# Mutating a minibinder against lipoprotein MIP_01412

The target was the putative lipoprotein MIP_01412 from Mycobacteriaceae, possibly a single domain of it.

Target sequence: MRNRTVAAGAVLTAALLGACTSHPPTHISSTASVTVNGHDRTFHIVKCGQVQWTRMIDIGSEFSGAKVVVDENAQPATTQSVRIRNVGGFSGMYSQGGDGNADMSMTGDKFTVSGTANGYQTDKPSEPAAATFKIVVTC

Starting binder: TIERLRRLIRQLIEMIREYRRLRRELRSSSLSKNEKNRIRKELRQAEFRMRFIIEELQEAIQRMAAQ

All structures and outcomes here were predicted computationally from the modelled interface, not measured.

## 1. T1→N, M15→G, E59→R

Against the starting binder, our first template, these mutations produced far looser predicted binding. No reliable complex emerged. T1 had hydrogen-bonded to target E62, M15 had rested against target P125 and S126, and E59 had salt-bridged target R85. Arginine could repel R85 and glycine could destabilize helix 1, but neither was tested alone.

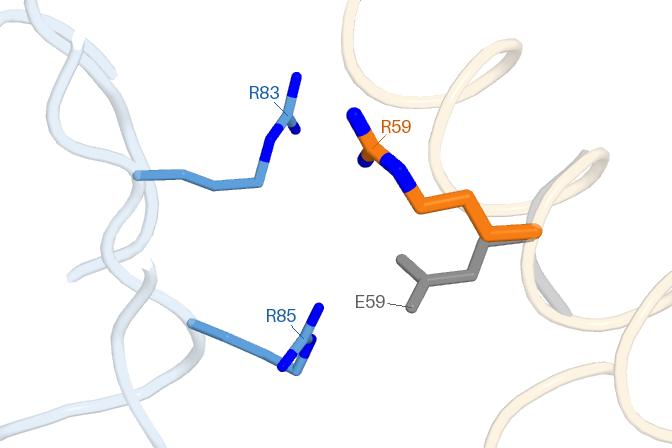
E59→R overlaid on the template's pose near target R83 and R85, with the old side chain gray, the new orange and target residues blue. Only one of the repeated predictions is pictured each time, with dashes for its possible hydrogen bonds; the text counts only contacts that most of the models share.

## 2. R49→N

This mutation severely compromised predicted affinity. From helix 2, R49 had lain along target G119, Y120 and P128 and hydrogen-bonded to the backbone of P125 and S126. Asparagine contacted only G119 and Y120, apparently too short to span that target loop.

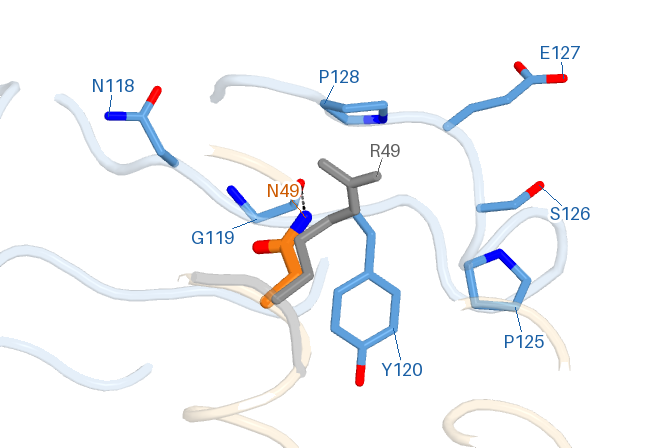
R49→N beside target G119, Y120, P125, S126 and P128.

## 3. E42→K

After E42→K, the binder showed predicted parity with the template, which stayed in place. Neither side chain on helix 2 steadily touched the target, probably why the charge reversal was tolerated.

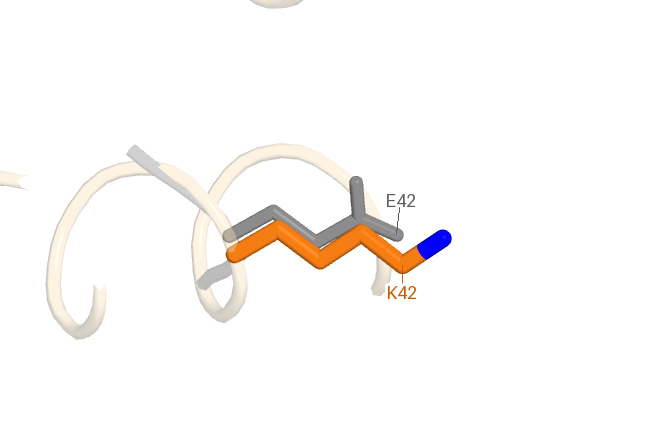
E42→K, with no target residue close enough to draw.

## 4. K41→E, I53→N, E55→Q

These mutations produced equivalent modelled binding and were not kept. Binder position 41 made no lasting contact. N53 replaced a nonpolar contact with target Y120 by a hydrogen bond, and Q55 replaced the salt bridge to target R83 by another, so polar interactions may have compensated.

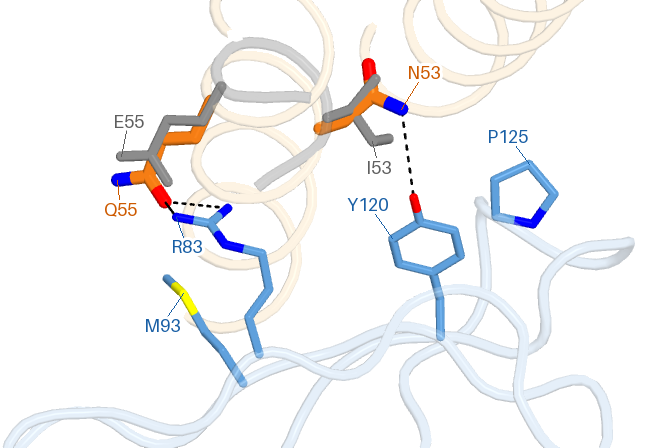
E55→Q and I53→N near target R83 and Y120.

## 5. E14→Y

This mutation sharply compromised predicted affinity, leaving no dependable pose. On helix 1, E14 had leaned against target P125 and S126 and hydrogen-bonded to S126. An aromatic ring may be too bulky beside this loop.

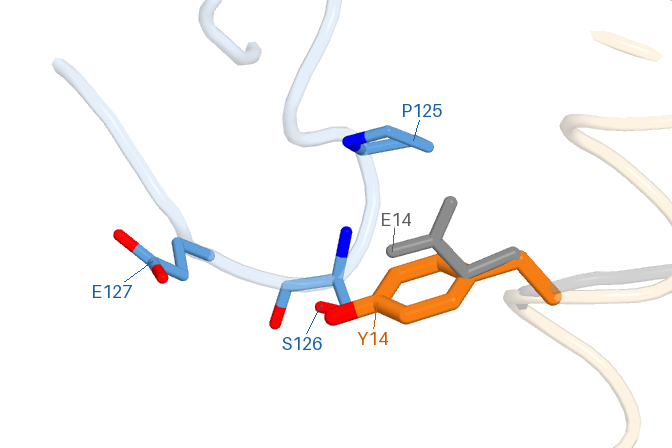
E14→Y overlaid on the template's pose near target P125, S126 and E127.

## 6. F52→L

After F52→L, predicted affinity matched the template's, and phenylalanine stayed. Its ring on helix 2 had covered target R83, S91, G92, M93 and Y120. Leucine retained all but S91 and added a backbone-mediated hydrogen bond with R83, although binder Q11 lost target Y120 and binder F48 lost target M93. A somewhat smaller hydrophobe seemed sufficient.

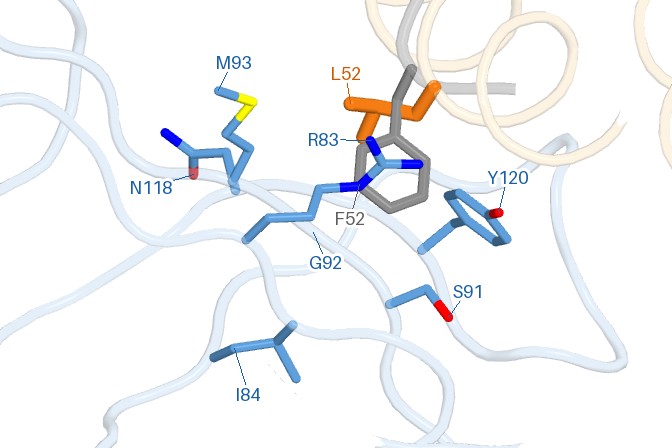
F52→L among target R83, S91, G92, M93 and Y120.

## 7. T1→S

T1→S produced tighter predicted binding, and this variant became the template. Serine preserved threonine's hydrogen bonding to target E62, while binder R4 gained contact with target F63. Dropping the methyl group may have let the N-terminus settle closer.

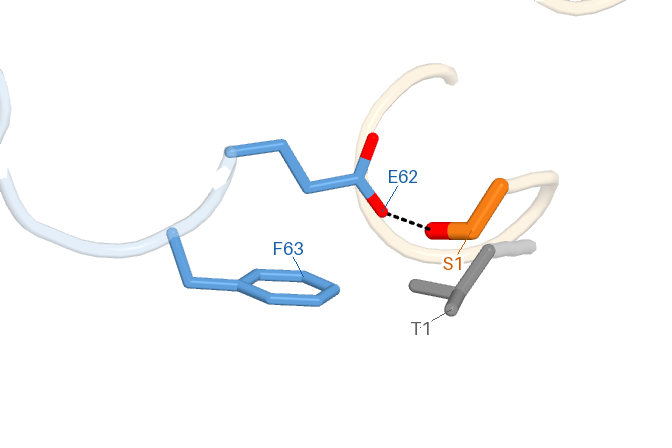
T1→S beside target E62 and F63.

## 8. E14→Q, F52→Q, E56→T

Together these severely compromised predicted affinity, and the binder could not be placed reliably. Glutamine made the hydrophobic position 52 polar, threonine removed the charge that paired E56 with target R83 and R85, and Q14 neutralized the residue facing target S126. Their contributions could not be separated.

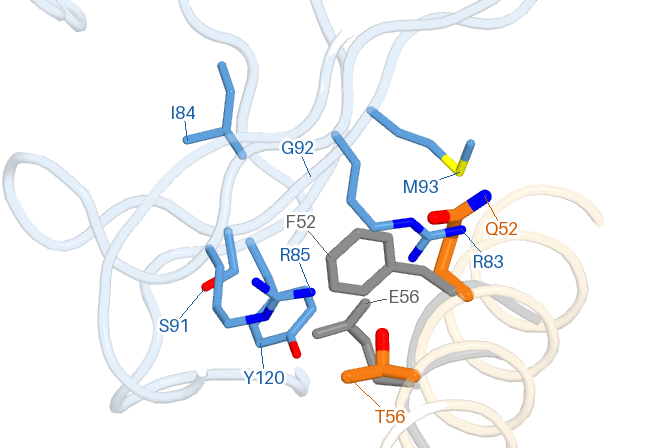
F52→Q and E56→T overlaid on the template's pose near target R83, R85, M93 and Y120.

## 9. Q11→N, R49→W, E55→D

After these mutations, the binder lost predicted affinity and adopted a different pose. N11 now met target V51 and T54, W49 lay against target K47–G49, M56 and D58, and D55 paired with target K67. Q11 had hydrogen-bonded to target Y120 and the T122 backbone, so losing those bonds along with R49's plausibly released the original site.

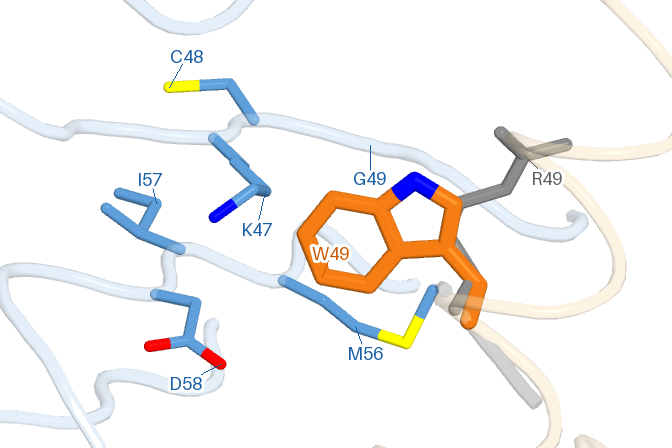
R49→W near target K47–G49, M56 and D58, with the old binder overlaid on the new pose.

## 10. F52→W

F52→W produced far looser predicted binding, with no convincing complex. Since leucine had fitted, the larger indole probably overfilled the space between target R83, M93 and Y120.

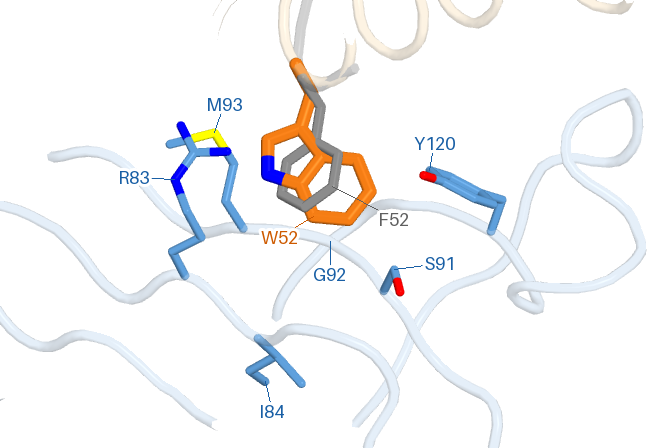
F52→W overlaid on the template's pose near target R83, M93 and Y120.

## 11. S1→Y, E14→F, F52→Q

This combination greatly compromised predicted affinity and left the pose unresolved. It replaced the small hydrogen-bonding residue beside target E62, put a ring beside target P125 again, and made binder position 52 polar. Any of these could have contributed.

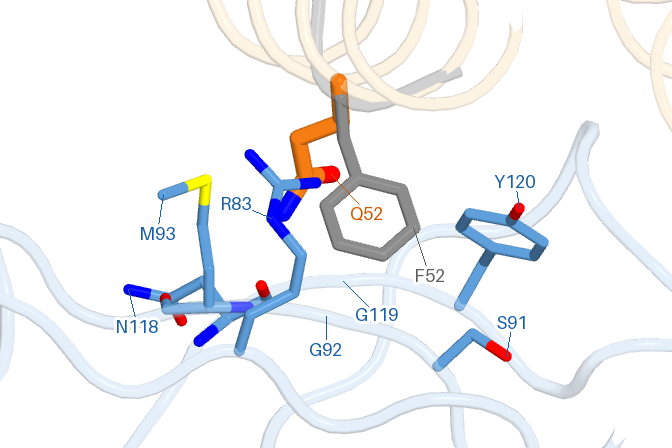
F52→Q overlaid on the template's pose near target R83, M93 and Y120.

## 12. K41→I, I53→N, E55→G

After these mutations, predicted affinity was about level, and the template was retained. I41 stayed clear of the target, N53 only grazed target Y120, and G55 hardly reached target R83. Binder M15 gained contact with Y120 as binder Q11 lost it. As in variant 4, the E55 salt bridge looked dispensable.

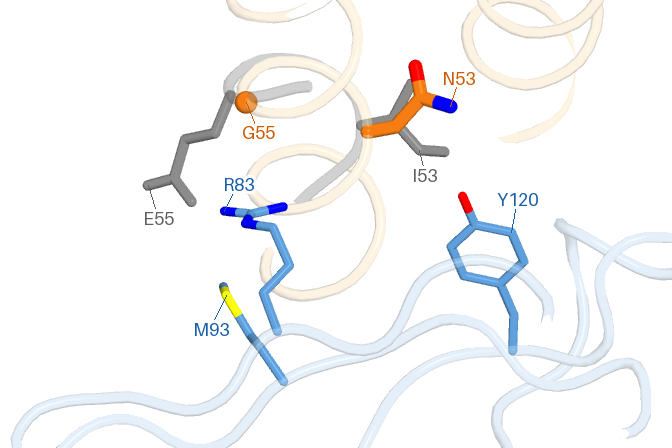
E55→G and I53→N near target R83, M93 and Y120.

## 13. R4→L, E18→K, F52→G

These mutations produced much looser modelled binding. L4 lost arginine's hydrogen bond to the target E62 backbone and its contact with F63, while K18 gained a bond to the target S126 backbone. G52 left the hydrophobic patch largely uncovered, and binder E56 and E59 lost their salt bridges, suggesting that helix 2 was poorly seated.

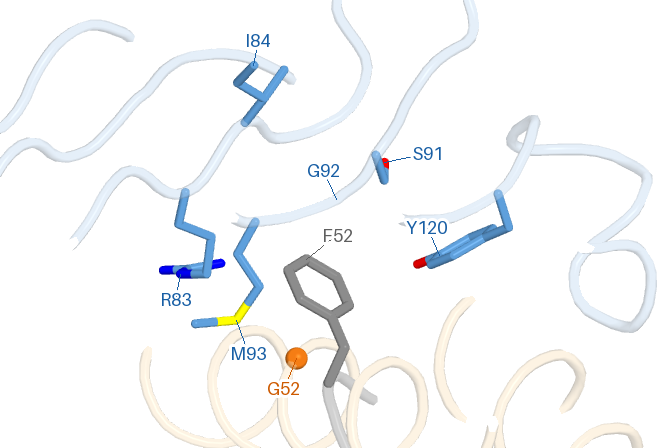
F52→G among target R83, S91, G92, M93 and Y120.

## 14. F48→M

This mutation compromised predicted affinity. F48, on helix 2, had sat against target M93 and N118. Methionine held neither steadily, and binder Q45 lost target P128. A flat, rigid ring probably suited this surface better than a flexible chain.

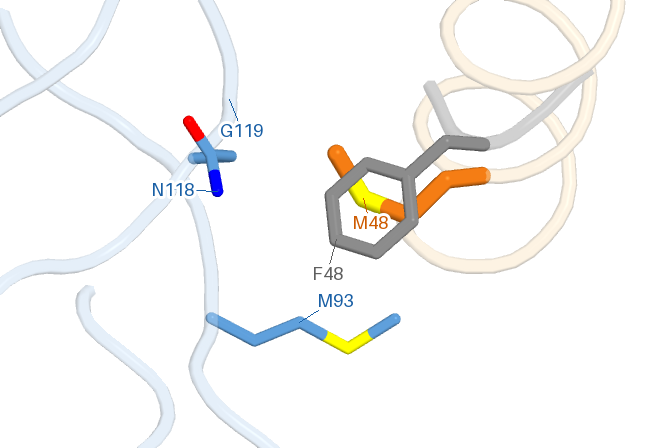
F48→M near target M93, N118 and G119.

## 15. R4→K, R49→N, F52→L

After these mutations, the binder showed a loss in predicted affinity. K4 kept its hold on target E62 but not F63, L52 covered most of phenylalanine's patch, and binder E56 lost its salt bridge to target R85. N49 again fell short of target P125 and S126, making it the likeliest cause. The contacts did not explain why the loss was milder than with R49→N alone.

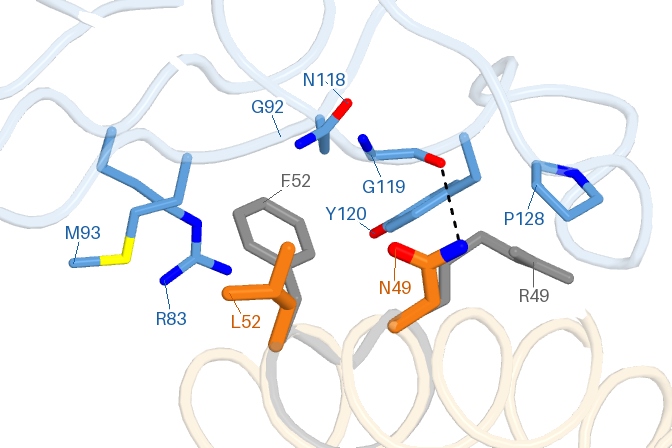
F52→L and R49→N near target R83, M93, G119 and Y120, with the old binder overlaid on the new pose.

## 16. M15→E, E55→K, E59→F

These mutations produced far looser predicted binding and no trustworthy pose. They put a charge beside target P125, faced target R83 with lysine, and removed the acid that paired with target R85. Poorer charge complementarity was a plausible cause, though no mutation was isolated.

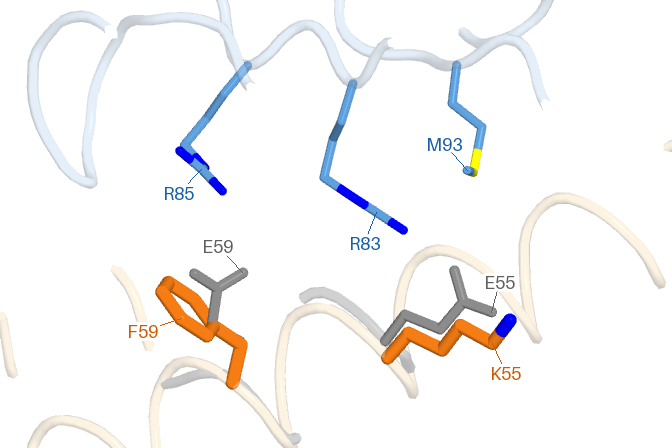
E59→F and E55→K overlaid on the template's pose near target R83 and R85.

## 17. E14→V, M15→I, I53→N

This combination boosted predicted affinity and became the template. V14 stayed against target P125 and S126 without glutamate's hydrogen bond, I15 touched target Y120 as well as P125, and N53 hydrogen-bonded to Y120. Binder R49 also reached target E127, and binder F52 gained a backbone-mediated bond with target R83. Compact hydrophobes may have fitted the proline-containing loop better, but the gain belonged to the whole set.

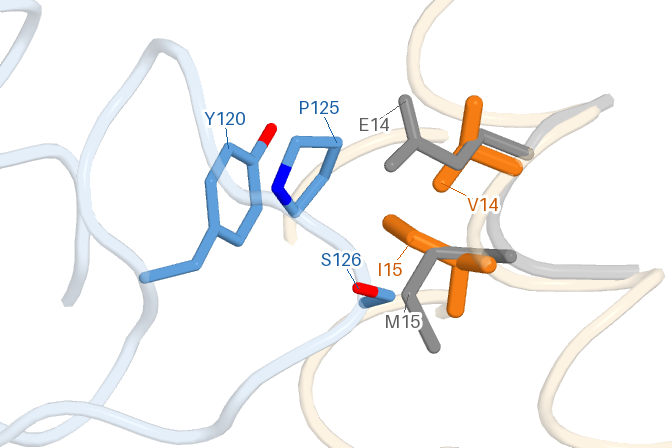
E14→V and M15→I beside target Y120, P125 and S126.

## 18. R7→M, Q11→R, E59→K

After these mutations, the binder showed a large loss in predicted affinity, with no well-defined pose. R7 had only brushed target F63. The likelier liabilities were a long cation replacing Q11 beside target Y120 and T122, and lysine facing target R85.

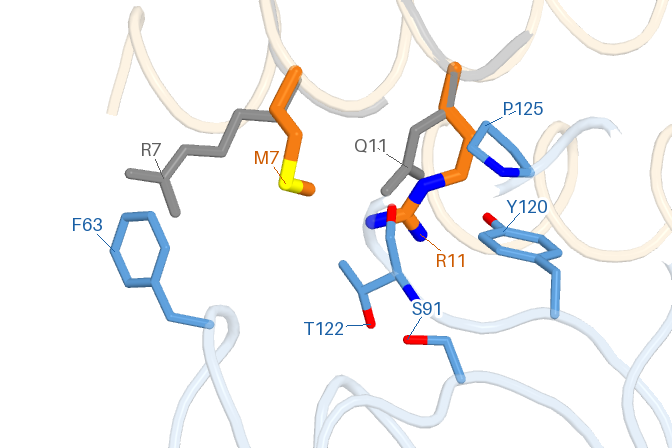
Q11→R and R7→M overlaid on the template's pose near target F63, Y120, T122 and P125.

## What this target wants

Variant 17 was the best design, carrying T1→S, E14→V, M15→I and I53→N. Its interface was confidently modelled, and its predicted binding far exceeded the starting binder's.

Final binder: SIERLRRLIRQLIVIIREYRRLRRELRSSSLSKNEKNRIRKELRQAEFRMRFNIEELQEAIQRMAAQ

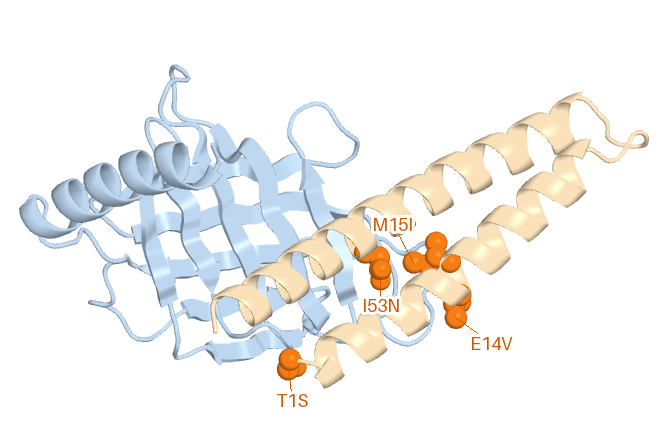
The final complex, with the target pale blue, the binder pale orange and side chains that differ from the start as orange spheres.

On helix 2, the predictions favored F48 against target M93 and N118, phenylalanine or leucine at 52 between target R83, M93 and Y120, and R49 spanning the target's G119–P128 loop. N53 offered a hydrogen bond to target Y120. Acids at binder 56 and 59 complemented target R83 and R85, though they were only ever replaced in combinations. E55 was more forgiving, and binder positions 41 and 42 tolerated substitution.

Along the N-terminus and helix 1, the predictions favored S1 beside target E62 and, as part of a set, compact hydrophobes at 14 and 15 against target P125. The best design also kept R4 at target E62 and Q11 hydrogen-bonded to target Y120 and T122.

The predictions disfavored a ring at binder position 14, methionine at 48, a short side chain at 49 and tryptophan at 52. Less certainly, they argued against glycine or glutamine at 52 and a positive charge at 59.